# Refining a nanobody against a dTTP/UTP pyrophosphatase

A histidine sits among glutamates, methionines and an arginine on a helical face of the dTTP/UTP pyrophosphatase from Anaerobiospirillum. That face is our site, and the binder is a 119-residue nanobody. All structures and outcomes here are computed predictions about the interface, not measurements.

Target sequence: MTASELILASSSPRRRDFLNKMGVSFTIMKPDTDETVLVGEEPYEYVMRMAHEKAMAIAEFHPDDVVLAADTVVVIGDVILGKPTDREDAKRILRLLSGRTHEVLTAVSVVCEREQKVRELMVNTRVTFAPLSEELIDTYVASGECDDKSGAYAVQGVGSMFIEKVEGSVSSVVGLPICQVRQILAEFGIQPHPVDASQWA

Starting nanobody: DVQLVESGGGLVQAGGSLRLSCAASGFTFILYIMYWGRQAPGKGREWVSGIYLAINPTAYASSVKGRFTISRDNAKNTLYLQMNNLKPEDTALYYCAKKDYGPNPQFYWGQGTQVTVSS

Backbone model:
Amino acid sequence: MTASELILASSSPRRRDFLNKMGVSFTIMKPDTDETVLVGEEPYEYVMRMAHEKAMAIAEFHPDDVVLAADTVVVIGDVILGKPTDREDAKRILRLLSGRTHEVLTAVSVVCEREQKVRELMVNTRVTFAPLSEELIDTYVASGECDDKSGAYAVQGVGSMFIEKVEGSVSSVVGLPICQVRQILAEFGIQPHPVDASQWA
Amino acid sequence: DVQLVESGGGLVQAGGSLRLSCAASGFTFILYIMYWGRQAPGKGREWVSGIYLAINPTAYASSVKGRFTISRDNAKNTLYLQMNNLKPEDTALYYCAKKDYGPNPQFYWGQGTQVTVSS
């Protein structure tokens, strides 16, 4: 085999969209991993391990391919905030984030088993919310945008109206730090071919 | 076949040091998170330390932080545990492990090396 293929080990539409915009060829395979936090594991350790395990869950069965995986967590006060369990939980999460700065940690793992090569990194981005009224929280939660989002908000959607400041990588908050990903993929011989945005339809 | 062979255990006085080694074969060592665990007499197995693959990739059980240091030599397919300031409660059979990935992760454990810390 003279050329490796890129596999995105993620079901995230946002991560798929980023790779499409970079103009790289890839296929998608959903990893199936145990996402339990280990006793005593810090958030940055957890997110790094999750990205690695998601990549390896695919790479073990596709040793000739380059596998890219990522994991994203929202952290406030050393607590990992997951997806809301229901809309009341979404309101609880938004109240917790209101008027405070939280961290979004995205880890990336890129693995090729044939080359015995792994490259990993973590990007920490600080996101500051304006104070949120109960009325605003209720209206946003009713829209349903938060239902499947860690931290109960989407940075690229209506939830952007909560955000006063982002210190770090915007693409990392969305789900994939594409500046760093581009550089890592180049190490595996995968070059971006960005397309003219006017031709995206 | 996967093989993990631990060595370097022995008898040591409290306050002493030991360095454990684990020779690994049968898998692509550099691609796997590696672990040390231990089992004291009459107790269950507990994790001691893990070494991840990224720039700052080590984690420790609270009982050993600051005293134990995990490291790896990928060229030699060897995992290490440097144990300093040993205490009698560190007496245990020490195991090297690798984790198989997937929804039901399985640990493959070596046979272990005995560490005995006398007071």

Numbering runs sequentially along each chain, without an antibody scheme. The histidine, target H52, initially meets binder L31, I33 and L53. Each mutant is made from, and compared with, the parent, meaning the best design so far.

## L31S and Y32V

The L31S/Y32V mutant is predicted to bind far less avidly than the parent. In the parent's CDR1, L31 lies against target M56, E113, Q116 and V118, while Y32 covers target M56 and hydrogen-bonds to E60. The mutant cannot be placed reliably, but shrinking both side chains plausibly strips away nonpolar packing. The parent stays.

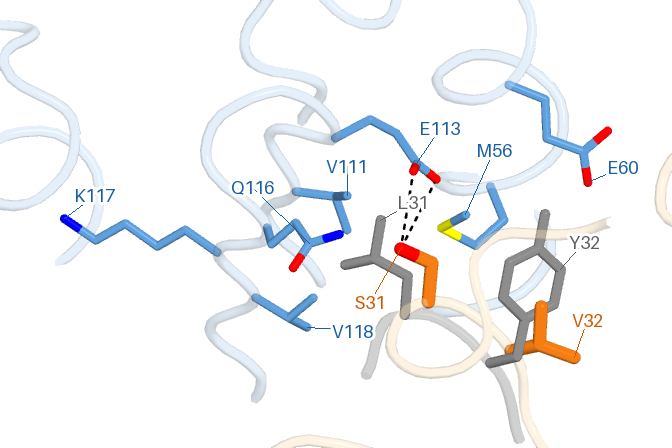
L31S and Y32V near target M56, E60 and V118, with old side chains gray, new ones orange and target residues blue. Here and below, any dashes link polar atoms that lie close in one sampled model; the discussion ignores those that don't recur across predictions.

## T28Q and Y52D

The modelled interface for T28Q/Y52D is far worse than the parent's, so both are discarded. T28 in CDR1 rests on target Q116, and Y52 in CDR2 leans on target R49 and hydrogen-bonds to E41. No dependable pose emerges, though aspartate would remove the ring and might repel that glutamate.

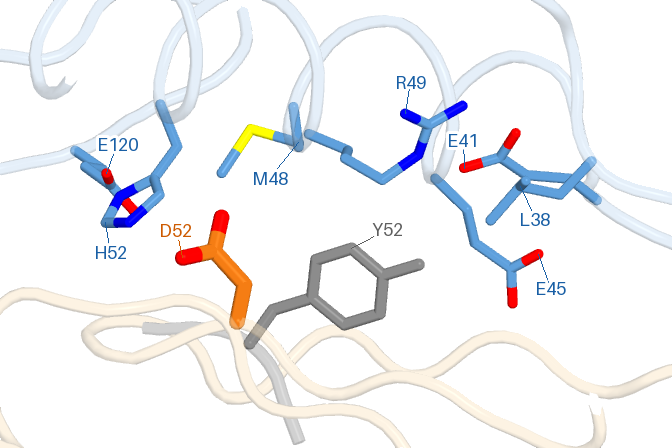
Y52D among target E41, E45, M48 and R49.

## T28L and L53V

Carrying T28L and L53V, the nanobody is predicted to be a weaker binder than the parent, which we keep. Leucine removes a hydroxyl beside target Q116, and valine shortens a CDR2 side chain that reaches target H52 and V118. Either could matter, since the new contacts are uncertain.

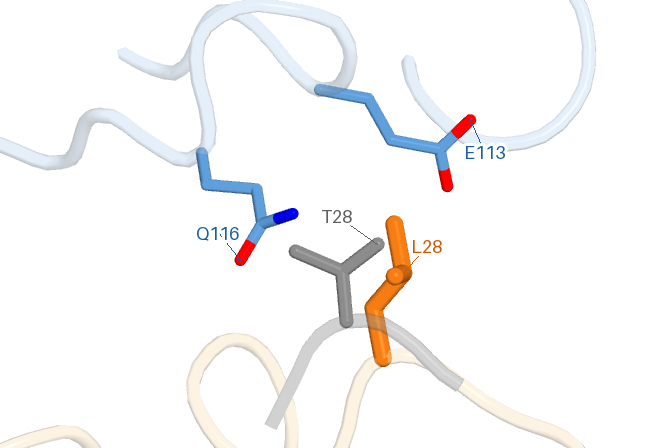
T28L beside target E113 and Q116.

## Y52F and G102S

With Y52F and G102S, predicted binding improves on the parent's. F52 gives up the hydrogen bond to target E41 and lies against M48 as well as R49, a setting suited to a nonpolar ring. In CDR3, G102 only grazes target D32 and T33, whereas S102 hydrogen-bonds to target E60 and touches F61, suggesting that the loop shifts. Either replacement may drive the gain, and both enter the parent.

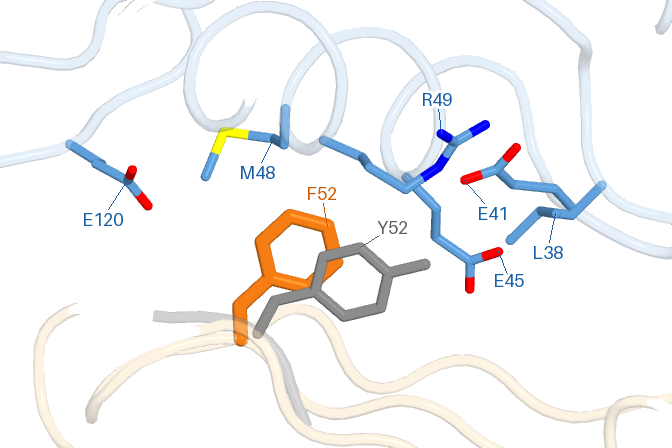
Y52F with target E41, M48 and R49.

## L53P and K99R

Computed binding by the L53P/K99R mutant far surpasses the parent's. In CDR3, R99 keeps lysine's salt bridge to target E53 and adds one to D34, as its broad guanidinium group allows. P53 retains contact with target H52 and V118, loses E120, and may stiffen CDR2 in a useful shape. Although binder L31, Y101 and S102 lose backbone hydrogen bonds, this mutant becomes the parent.

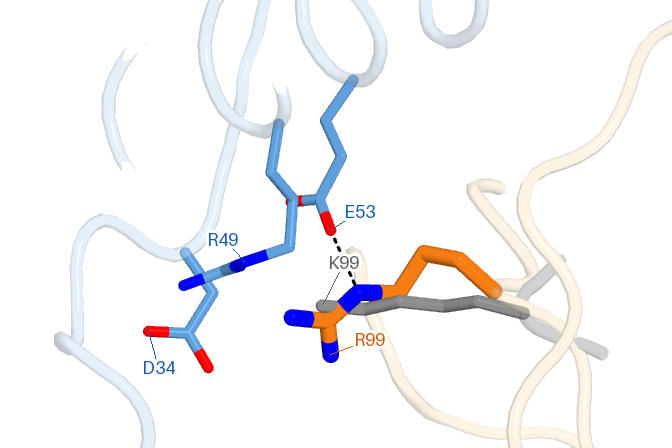
K99R with target D34, R49 and E53.

## L31K and Y101R

The L31K/Y101R mutant is expected to bind far less avidly than the parent and is dropped. L31 now nestles among target residues including M56, V111 and V118, while Y101 in CDR3 lies along target E53, M56, A57 and E60. Without a trustworthy pose, we can only infer that these partly nonpolar surfaces resist burying a charge, despite the nearby glutamates.

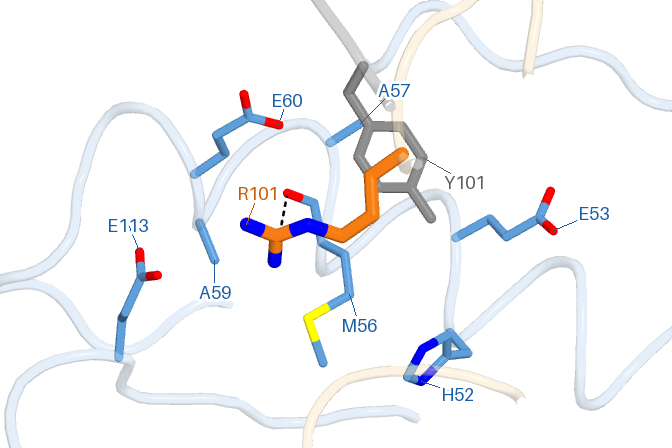
Y101R near target E53, M56, A57 and E60.

## F52Y and N104G

For F52Y/N104G, the computed interface is far worse than the parent's. The restored tyrosine hydrogen-bonds to the backbone of target E45 and R49 but loses phenylalanine's contact with E120. CDR3 position 104 merely brushes target D32 before and after. Burying the hydroxyl may cost more than its bonds repay, or glycine may loosen the loop. Neither is kept.

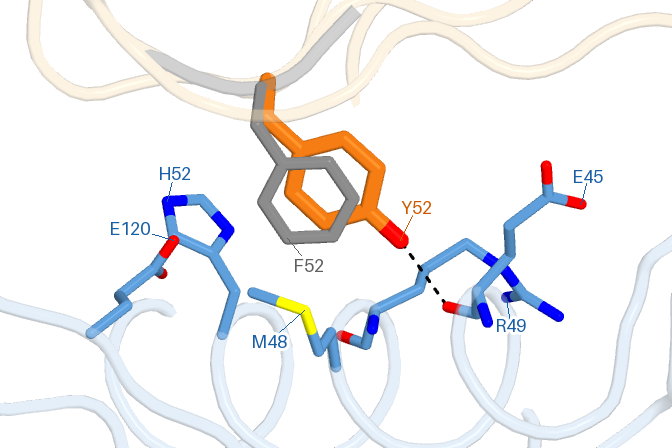
F52Y among target E45, M48, R49 and E120.

## A59N and Y101K

Carrying A59N and Y101K, the nanobody is predicted to be a much weaker binder than the parent, which stays. CDR2 position 59 touches target E45 either way. K101, however, keeps only target E60, abandoning the ring's contacts with E53, M56 and A57, and binder framework residue W47 leaves target L38 and V39. Lost packing is the likely cause.

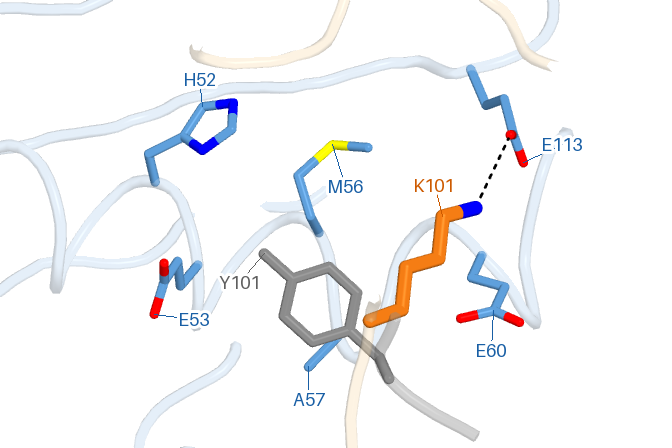
Y101K near target E53, M56, A57 and E60.

## D100N and P105Y

With D100N and P105Y in CDR3, predicted binding is essentially unchanged. N100 removes a negative charge near target E60 but finds no stable partner. Y105 trades proline's contact with target D32 for hydrogen bonds to E53 and the D34 backbone, while binder R99 loses its bridge to that aspartate. Gains and losses may cancel, and the parent stays.

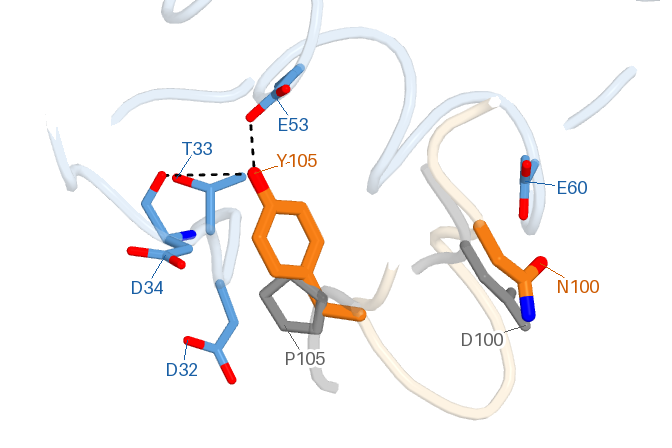
P105Y and D100N with target D34, E53 and E60.

## Y32W and I33A

Modelled binding by the Y32W/I33A mutant trails the parent's, so we set it aside. W32 touches target M56 and E60 but lacks tyrosine's hydrogen bond to the latter. Next along CDR1, A33 keeps the backbone bond to target H52 yet no longer reaches R49. Either loss could account for the decline.

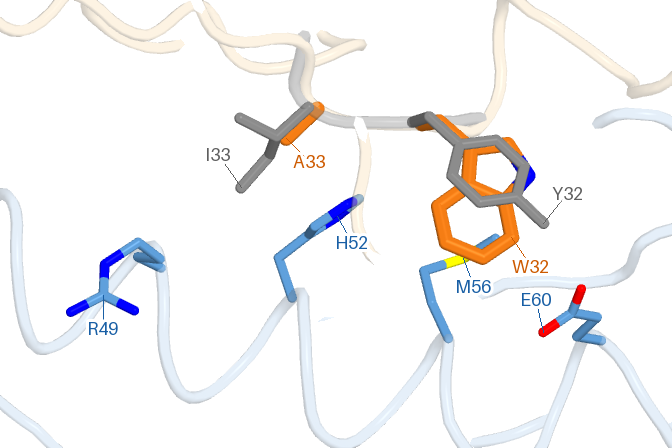
Y32W and I33A with target R49, H52, M56 and E60.

## R99N and Y101F

The R99N/Y101F mutant is expected to bind about as well as the parent, which is retained. N99 exchanges arginine's salt bridges for a hydrogen bond to target E53. F101 preserves tyrosine's packing and adds target F61. The ring apparently matters more than its hydroxyl, and the salt bridges are either dispensable or compensated for.

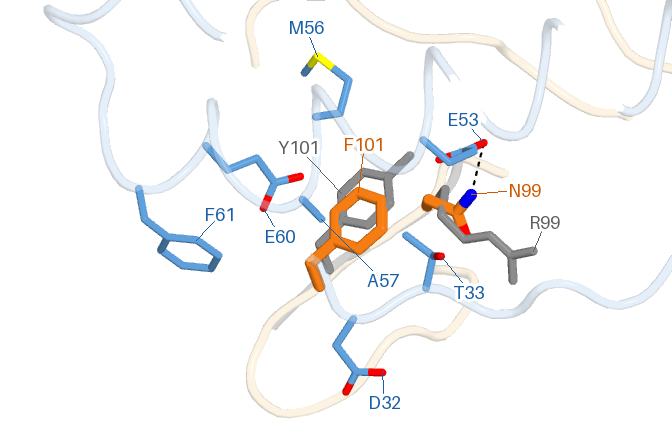
Y101F and R99N with target E53, M56, E60 and F61.

## L31I and P53L

The predicted interface for L31I/P53L is far worse than the parent's, and neither is adopted. I31 loses target K117 but gains a backbone bond to H52, while L53 touches target H52 and V118 just as proline does. These contacts do not explain so large a drop; side-chain shape or loop rigidity might.

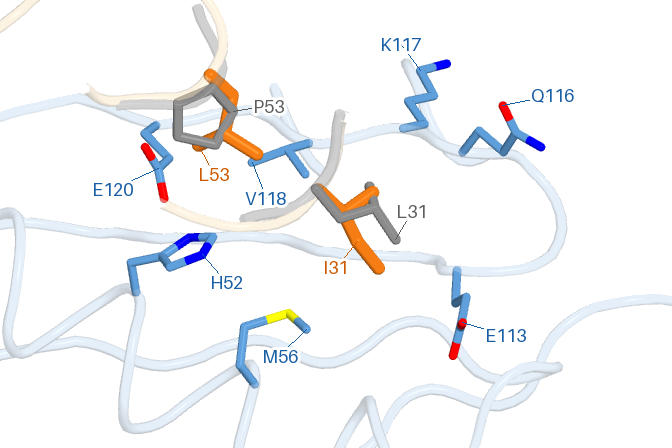
L31I and P53L with target H52, M56, K117 and V118.

## T28D and S102A

Carrying T28D and S102A, the nanobody is expected to be a far weaker binder than the parent, which again stays. Its pose is uncertain. In the parent, T28 touches target Q116 and S102 touches target F61. Aspartate might be repelled by nearby target E113, and alanine removes a hydroxyl that could help organize CDR3.

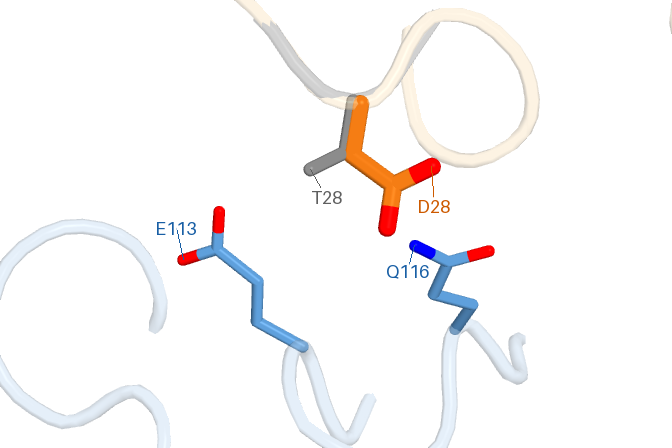
T28D, laid onto the parent's pose, beside target E113 and Q116.

## T28H and I33T

With T28H and I33T, predicted binding is severely impaired, and both are rejected. H28 keeps target Q116 and adds a hydrogen bond to E113. T33, though, scarcely reaches target H52, losing isoleucine's backbone bond there and its contact with R49. That loss probably outweighs the new bond, although the replacements are not tested separately.

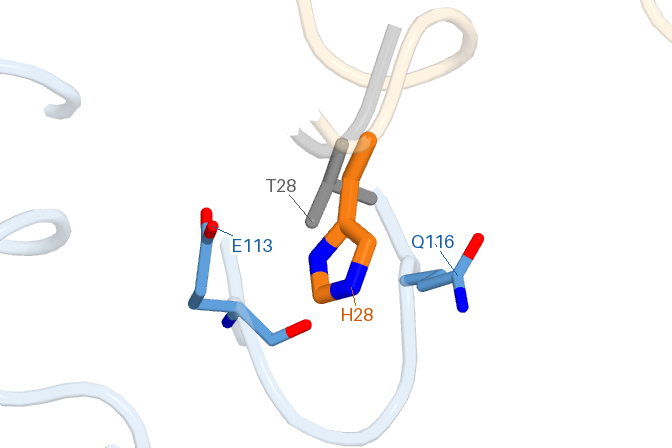
T28H beside target E113 and Q116.

## I33Y and P57L

Predicted binding by the I33Y/P57L mutant surpasses the parent's. Y33 keeps isoleucine's contacts with target R49 and H52, and L57 in CDR2 keeps proline's with target Y44 and M48. The larger side chains may cover the same partners more fully. Elsewhere, binder Y101 gains target F61 and a hydrogen bond to the E53 backbone. Both replacements are carried forward.

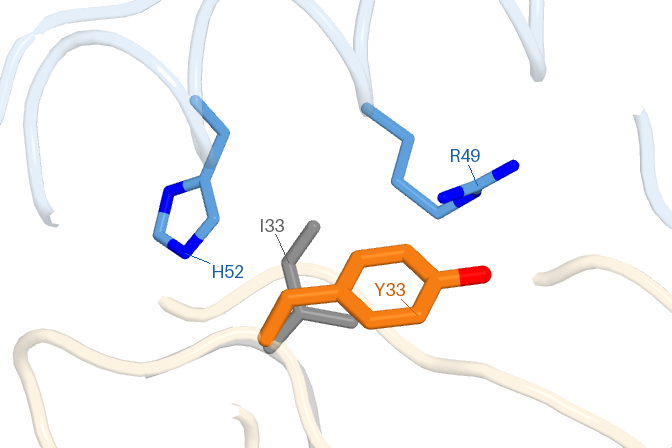
I33Y with target R49 and H52.

## What this target wants from a binder

The best design combines I33Y, Y52F, L53P, P57L, K99R and G102S. Its interface is modelled with confidence, and it is predicted to bind far better than the starting nanobody.

Final sequence: DVQLVESGGGLVQAGGSLRLSCAASGFTFILYYMYWGRQAPGKGREWVSGIFPAINLTAYASSVKGRFTISRDNAKNTLYLQMNNLKPEDTALYYCAKRDYSPNPQFYWGQGTQVTVSS

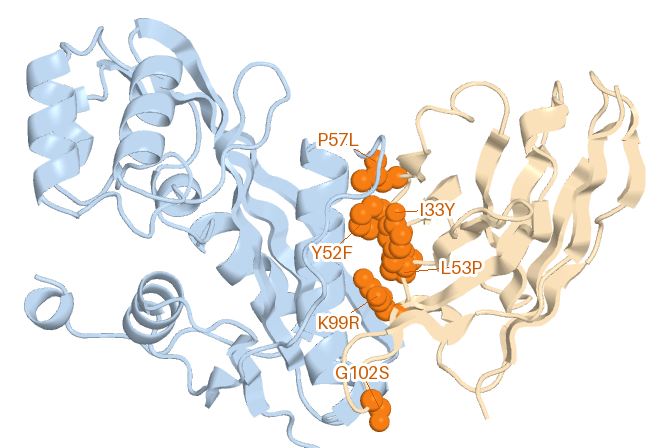
The final complex, with the target pale blue, the binder pale orange and side chains that differ from the start as orange spheres.

Because replacements come in pairs, preferences at single positions are inferences. In CDR1, the predictions favor leucine at 31 against target M56, V111 and V118, tyrosine at 32 to bond with target E60, and a large side chain at 33, such as tyrosine, across target R49 and H52. No mutant that replaces T28 fares well.

In CDR2, they favor nonpolar residues: phenylalanine at 52 against target M48 and R49, proline at 53 beside target H52 and V118, and leucine at 57 over target Y44 and M48. In CDR3, they favor an aromatic ring at 101 along the helix and serine at 102 by target F61. Arginine at 99 suits target D34 and E53, though asparagine is tolerated alongside F101.

The predictions argue against shrinking binder positions 31 to 33 and against placing charges at 28, 31, 52 or 101. Although this site is rich in acidic residues, neither added positive charge nor extra hydrogen bonds appear to make up for lost packing.